Biochemist: The target is the fluoride-specific ion channel FluC from Cyanophyceae: MLDLGMRGAIAISLGAVFGALSRYFVTLLFNLLFTTTFPLGTFVINLTGCIGIGFVTTLLGAQLTSLSPDVKLLLVTGFMGSYTTFSTYGLETFALLQSAQTGRAIAYWLGSAVAALPCVYLGVSLARWGQSL

The starting binder is a nanobody, numbered sequentially rather than by an antibody scheme: QVQLQESGGGLVQAGGSLRLSCAASGTIDIIKYMGWYRQAPGKERELVAGILVFGITEYADSVKGRFTISRDNAKNTVYLQMNSLKPEDTAVYYCAVIINKGVYPNDSELYWGQGTQVTVSS

Structural biologist: Every structure and binding effect we discuss is computed, not measured.

Biochemist: The backbone of Gly102, in the binder's CDR3 loop, hydrogen-bonds to target Asn31. Does G102A weaken binding?

Structural biologist: Yes, it is predicted to. The variant has no reliable pose, so its contacts are unknown. Perhaps the loop needs the backbone freedom of glycine. The starting design remains the reference, our best so far.

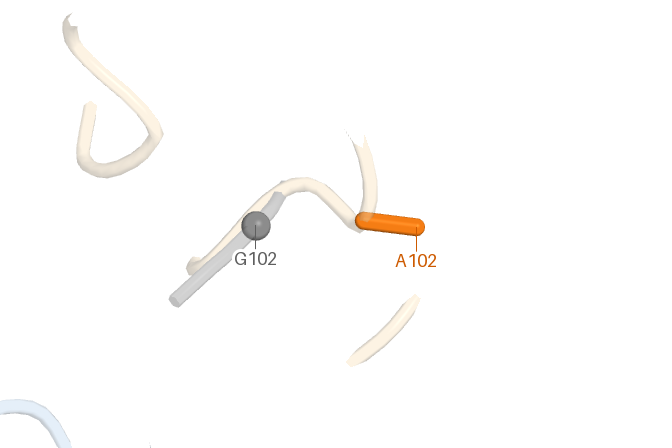
G102A, with no target residue near enough to draw; close-ups show old side chains in gray, new ones in orange and target residues in blue. In every panel, a dashed line is a polar contact in that particular model; the discussion ignores those that don't recur across predictions.

Biochemist: In CDR3, Val103 rests against target Tyr24, Thr27 and Leu28, while Ser108 hydrogen-bonds to target Asn31. Is binding up, down or flat after V103L and S108R?

Structural biologist: Down, in the prediction. The binder cannot be placed with confidence, and I cannot blame either replacement alone.

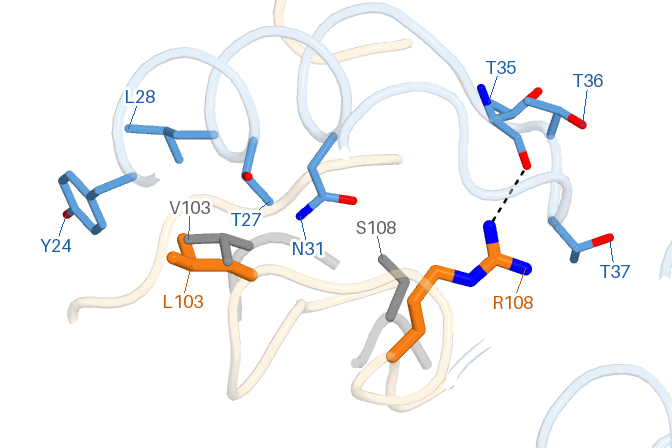
V103L and S108R, with target Tyr24, Thr27, Leu28, Asn31 and Thr35 to Thr37.

Biochemist: Phe54 in CDR2 lies against target Leu32 and Leu33. What do you predict F54P does to target engagement?

Structural biologist: Probably weakens it. The new contacts are uncertain, but proline offers those leucines much less hydrophobic surface and may also distort the loop.

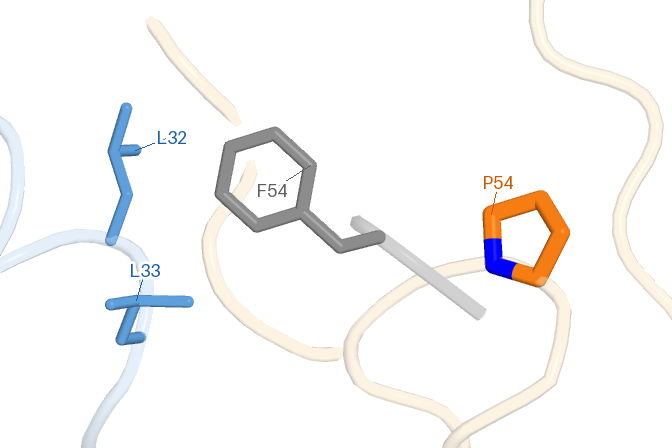
F54P overlaid on the reference pose, with target Leu32 and Leu33.

Biochemist: Binder Tyr33 touches target Thr35, binder Asn100 hydrogen-bonds to target Asn31, and binder Pro105 touches target Thr37. I wonder how Y33F, N100Q and P105A together affect recognition.

Structural biologist: Predicted recognition suffers. These are modest changes, removing a hydroxyl, lengthening an amide side chain and giving up a ring, but without a dependable pose I cannot say which matters.

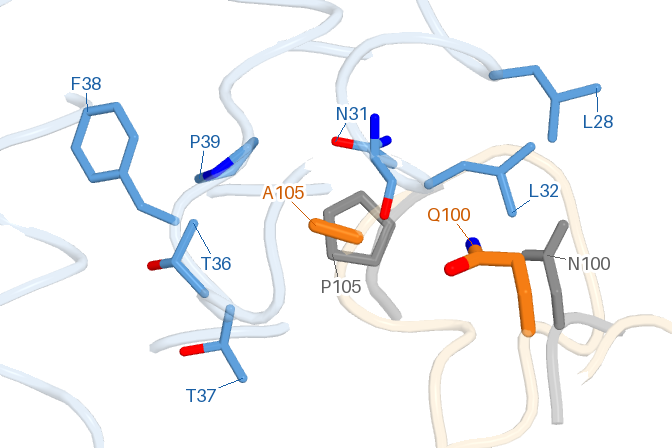
P105A and N100Q, with target Leu28, Asn31, Leu32 and Thr36 to Pro39.

Biochemist: Consider Y33K, N100T and P105S, at the same positions facing target Thr35, Asn31 and Thr37. Do they raise, lower or preserve binding?

Structural biologist: They lower predicted binding, and the arrangement of the complex is unclear. Losing an aromatic ring in CDR1 or proline's rigidity in CDR3 could contribute, as could shortening binder residue 100.

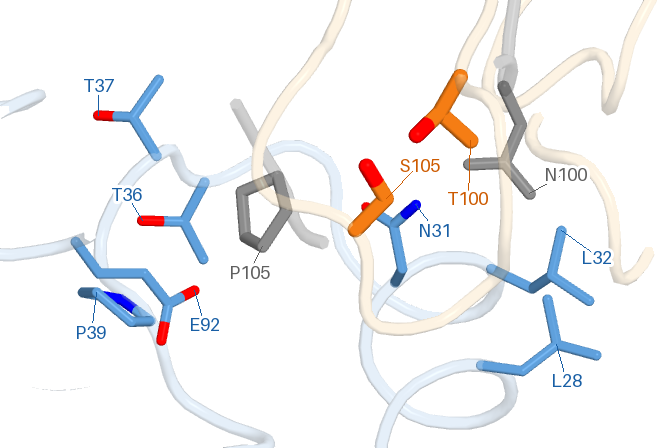
P105S and N100T overlaid on the reference pose, with target residues including Asn31, Leu32 and Thr37.

Biochemist: In CDR1, Ile30 and Lys32 both touch target Leu32. The lysine also hydrogen-bonds to target Asn31 and to the backbones of target Asn31 and Phe34. Is I30W with K32G an improvement or a regression over the reference?

Structural biologist: A predicted regression, with no trustworthy pose. Glycine cannot supply lysine's side-chain hydrogen bonds, which is a plausible cause, though the bulky tryptophan may also fit poorly.

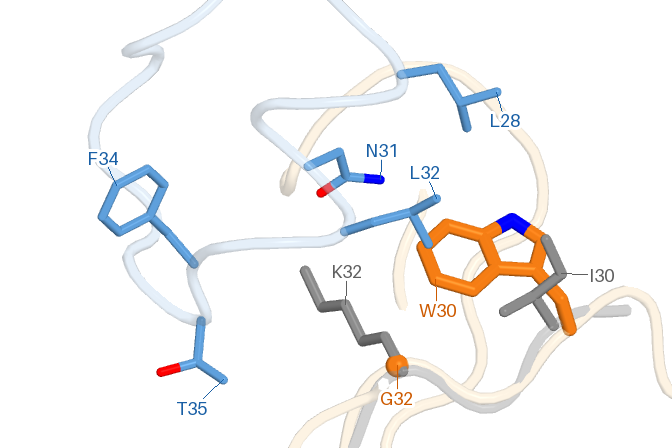
K32G and I30W overlaid on the reference pose, with target Leu28, Asn31, Leu32, Phe34 and Thr35.

Biochemist: Binder Gly102 and Tyr104 both hydrogen-bond through their backbones to target Asn31, and the tyrosine lies against target Thr27 and Thr88. Does G102S with Y104E weaken binding?

Structural biologist: Yes, according to the prediction. The contacts are unresolved, but the pair exchanges a flexible glycine for serine and an aromatic surface for a negative charge, and either could be costly.

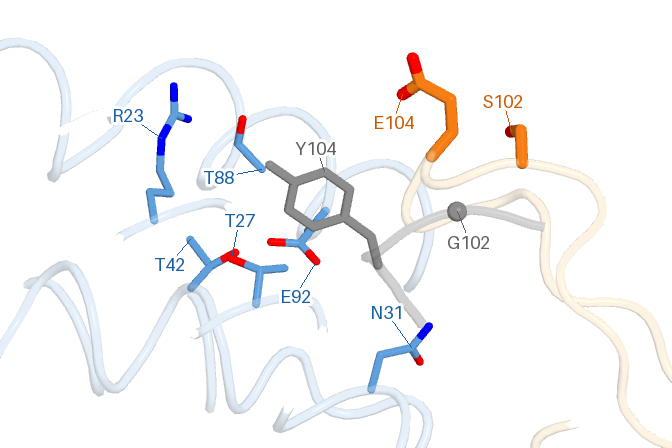
Y104E and G102S overlaid on the reference pose, with target residues including Thr27, Asn31, Thr88 and Glu92.

Biochemist: Back to binder Ser108 and its hydrogen bond to target Asn31. Up, down or flat after S108G alone?

Structural biologist: Computed binding goes down. No clear pose emerges, so I can only suggest that losing the hydroxyl or loosening the loop is responsible.

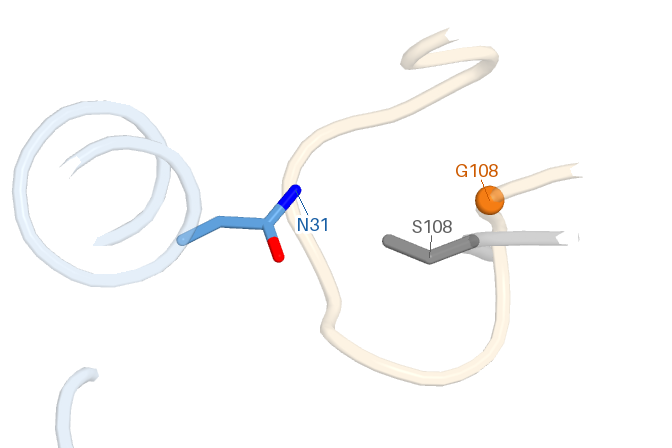
S108G, with target Asn31.

Biochemist: Binder Phe54 touches target Leu32 and Leu33, and binder Tyr104 meets target Thr27, Thr88 and Asn31. Predict the consequence of F54W with Y104Q for engagement.

Structural biologist: Probably weaker engagement. One aromatic side chain grows and another disappears, but the placement is too uncertain to explain the result. The starting design is still the reference.

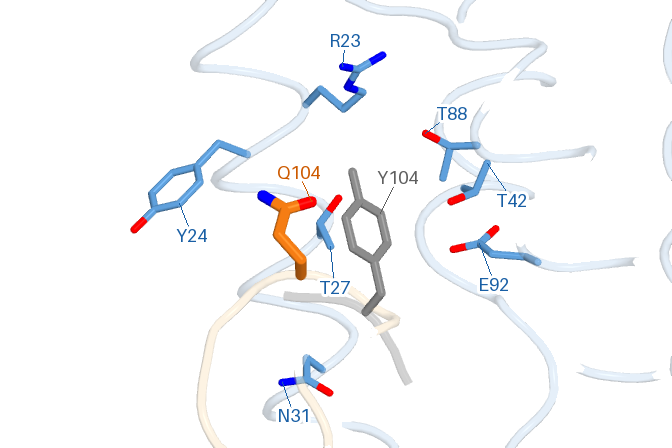
Y104Q, with target residues including Thr27, Asn31, Thr88 and Glu92.

Biochemist: Binder Val103 sits against target Tyr24, Thr27 and Leu28, binder Asn106 only grazes target Ala95, and binder Leu110 makes no lasting contact. I wonder what V103L, N106H and L110D do to recognition.

Structural biologist: Predicted recognition improves greatly, and this variant becomes the reference. Binder Leu103 touches target Tyr24 and Leu28, and its backbone gains a hydrogen bond to target Asn31 while binder Tyr104 loses its own. Binder His106 lies against target Leu91 and Ala95, and binder Asp110 has no consistent partner.

The larger side chains at 103 and 106 may fit the target's helices more fully, but no single replacement can take the credit. V103L also appears in the earlier losing pair, so a combination's outcome need not apply to each member.

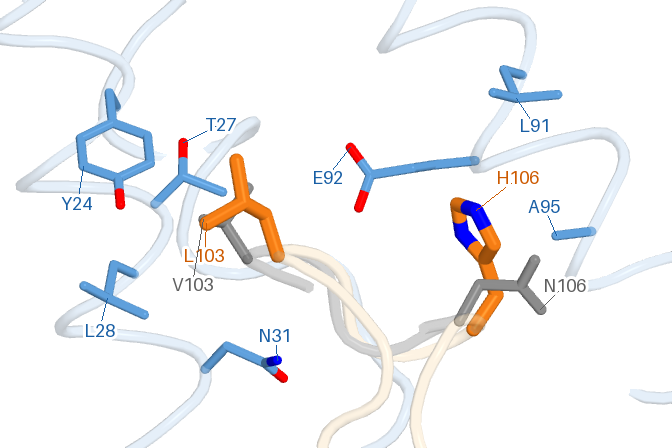
V103L and N106H, with target Tyr24, Thr27, Leu28, Asn31, Leu91, Glu92 and Ala95.

Biochemist: Consider K32N with H106P. Binder Lys32 hydrogen-bonds to target Asn31 and Phe34, and binder His106 touches target Leu91 and Ala95. Does the pair raise, lower or preserve binding?

Structural biologist: It lowers predicted binding sharply and leaves no credible pose. Asparagine may be too short to reproduce lysine's hydrogen bonds, while proline removes the histidine ring and could bend CDR3.

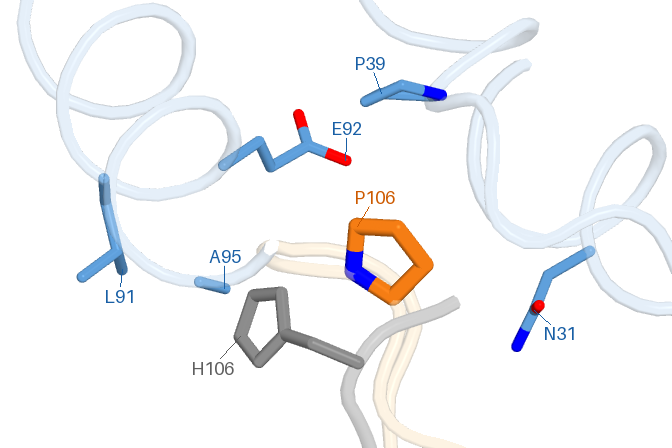
H106P overlaid on the reference pose, with target Asn31, Pro39, Leu91, Glu92 and Ala95.

Biochemist: Binder Tyr104 now touches target Thr27, Thr88 and Glu92, and binder Pro105 touches target Thr37. Is Y104H with P105R an improvement or a regression?

Structural biologist: A regression in computed binding. Binder His104 keeps target Thr27 and Thr88 but loses Glu92, and binder His106 loses target Leu91. Binder Arg105 touches target Thr36 and Thr37, hydrogen-bonds to the target Thr35 backbone, and bonds through its own backbone to target Asn31. These gains apparently fail to offset the lost packing or loop rigidity.

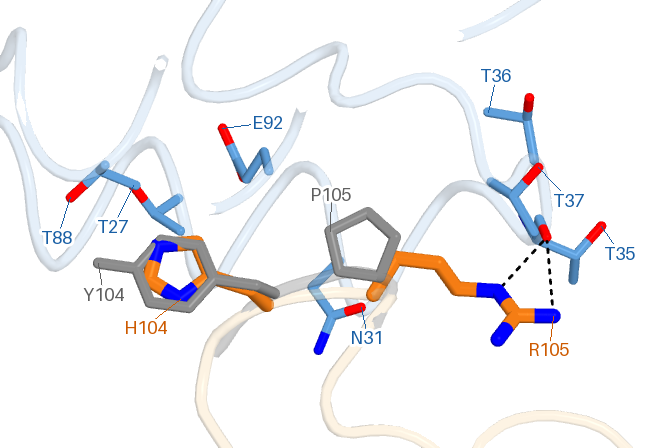
P105R and Y104H, with target Thr27, Asn31, Thr35 to Thr37, Thr88 and Glu92.

Biochemist: Take binder Pro105 by itself, against target Thr37. Does P105V weaken binding?

Structural biologist: Yes, it is expected to. Valine still touches that threonine, so the contacts do not explain the loss. Proline may hold CDR3 in a useful shape, which would fit every variant that replaces it faring worse.

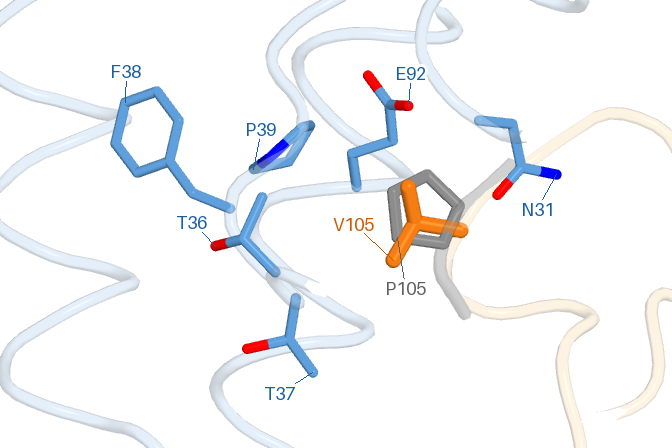
P105V, with target Asn31, Thr36 to Pro39 and Glu92.

Biochemist: Leu52 in CDR2 only brushes target Leu32, Leu33 and Thr35, and binder Ser108 now hardly reaches target Asn31. Up, down or flat after L52M and S108R?

Structural biologist: Up, in the prediction, and both replacements join the reference. Binder Met52 settles against target Leu33, Phe34 and Thr35. Binder Arg108 hydrogen-bonds to the target Thr35 backbone and touches target Thr37, while binder Tyr104 regains its backbone bond to target Asn31.

Both longer side chains seem to reach the target's loop better, though their effects cannot be separated. S108R is the other half of the early losing pair with V103L, so its value may depend on its surroundings.

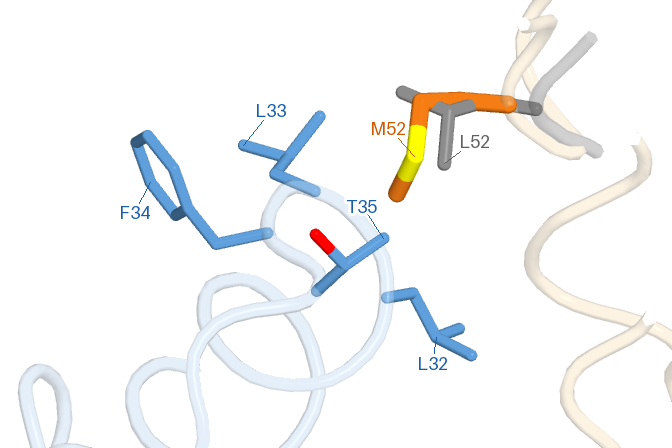
L52M, with target Leu32, Leu33, Phe34 and Thr35.

Biochemist: Binder Asn100 hydrogen-bonds to target Asn31 and touches target Leu32. What do you predict for engagement after N100M?

Structural biologist: Probably stronger engagement, making this the new reference. Binder Met100 lies against both target residues without the hydrogen bond. Binder Phe54 loses target Leu33, and binder Tyr104 again loses its backbone bond to target Asn31. A flexible, nonpolar side chain beside the target's leucine plausibly outweighs those losses.

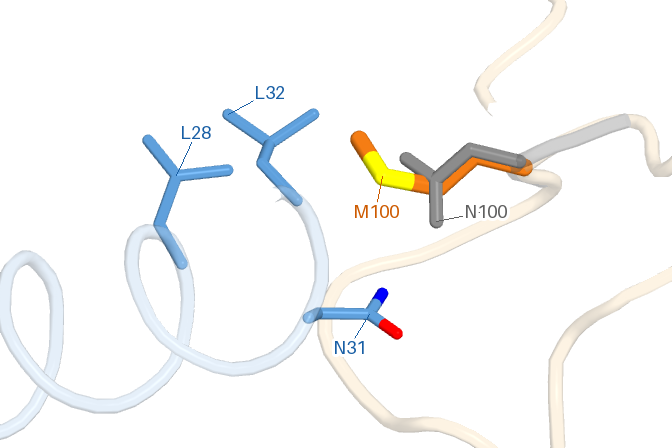
N100M, with target Leu28, Asn31 and Leu32.

Biochemist: Binder Met52 contacts target Leu33, Phe34 and Thr35, and binder Tyr104 contacts target Thr27 and Thr88. Is M52W with Y104Q an improvement or a regression?

Structural biologist: A large predicted regression. Binder Trp52 keeps target Leu33 and Thr35 and hydrogen-bonds to that leucine's backbone, but loses target Phe34. Binder Gln104 merely skims target Thr27, Asn31, Thr42, Thr88 and Glu92. Poorer packing at either site could be responsible.

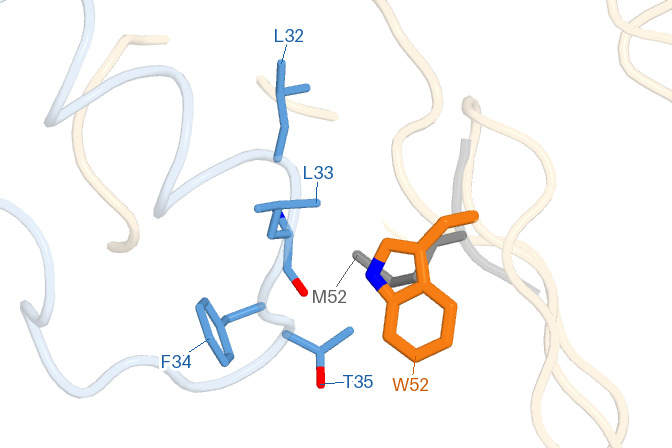
M52W, with target Leu32, Leu33, Phe34 and Thr35.

Biochemist: Which design is best overall?

Structural biologist: The one carrying L52M, N100M, V103L, N106H, S108R and L110D. It is predicted to bind far better than the start, with a confidently modelled interface: QVQLQESGGGLVQAGGSLRLSCAASGTIDIIKYMGWYRQAPGKERELVAGIMVFGITEYADSVKGRFTISRDNAKNTVYLQMNSLKPEDTAVYYCAVIIMKGLYPHDREDYWGQGTQVTVSS

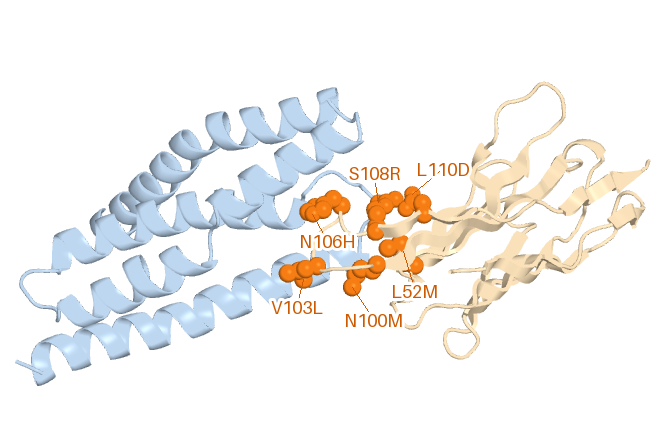
The whole final complex, with the target in pale blue, the binder in pale orange and side chains that differ from the start as orange spheres.

Biochemist: What does this target want from a binder?

Structural biologist: The predictions favor hydrogen bonds centered on target Asn31, surrounded by nonpolar packing. Binder Lys32 and the backbones of binder Gly102 and Leu103 supply those bonds. The target's helical surface from Tyr24 to Leu33 suits hydrophobic binder residues: methionines at 52 and 100, phenylalanine at 54 and leucine at 103. Binder Tyr104 spans target Thr27 and Thr88, and binder His106 reaches target Ala95.

Along the target's loop, binder Tyr33 and Ile98 meet target Thr35, a rigid binder Pro105 meets target Thr37, and the long binder Arg108 bonds to the target backbone. Of the retained replacements, only N100M is tested alone, so the rest are supported as groups.

The predictions disfavor replacing binder Gly102 or Pro105, or putting proline at 54 or glycine at 108. Every variant lacking binder Lys32 or Tyr104 also fares worse, though always with other replacements present. Here they favor close packing over extra hydrogen bonds gained at its expense.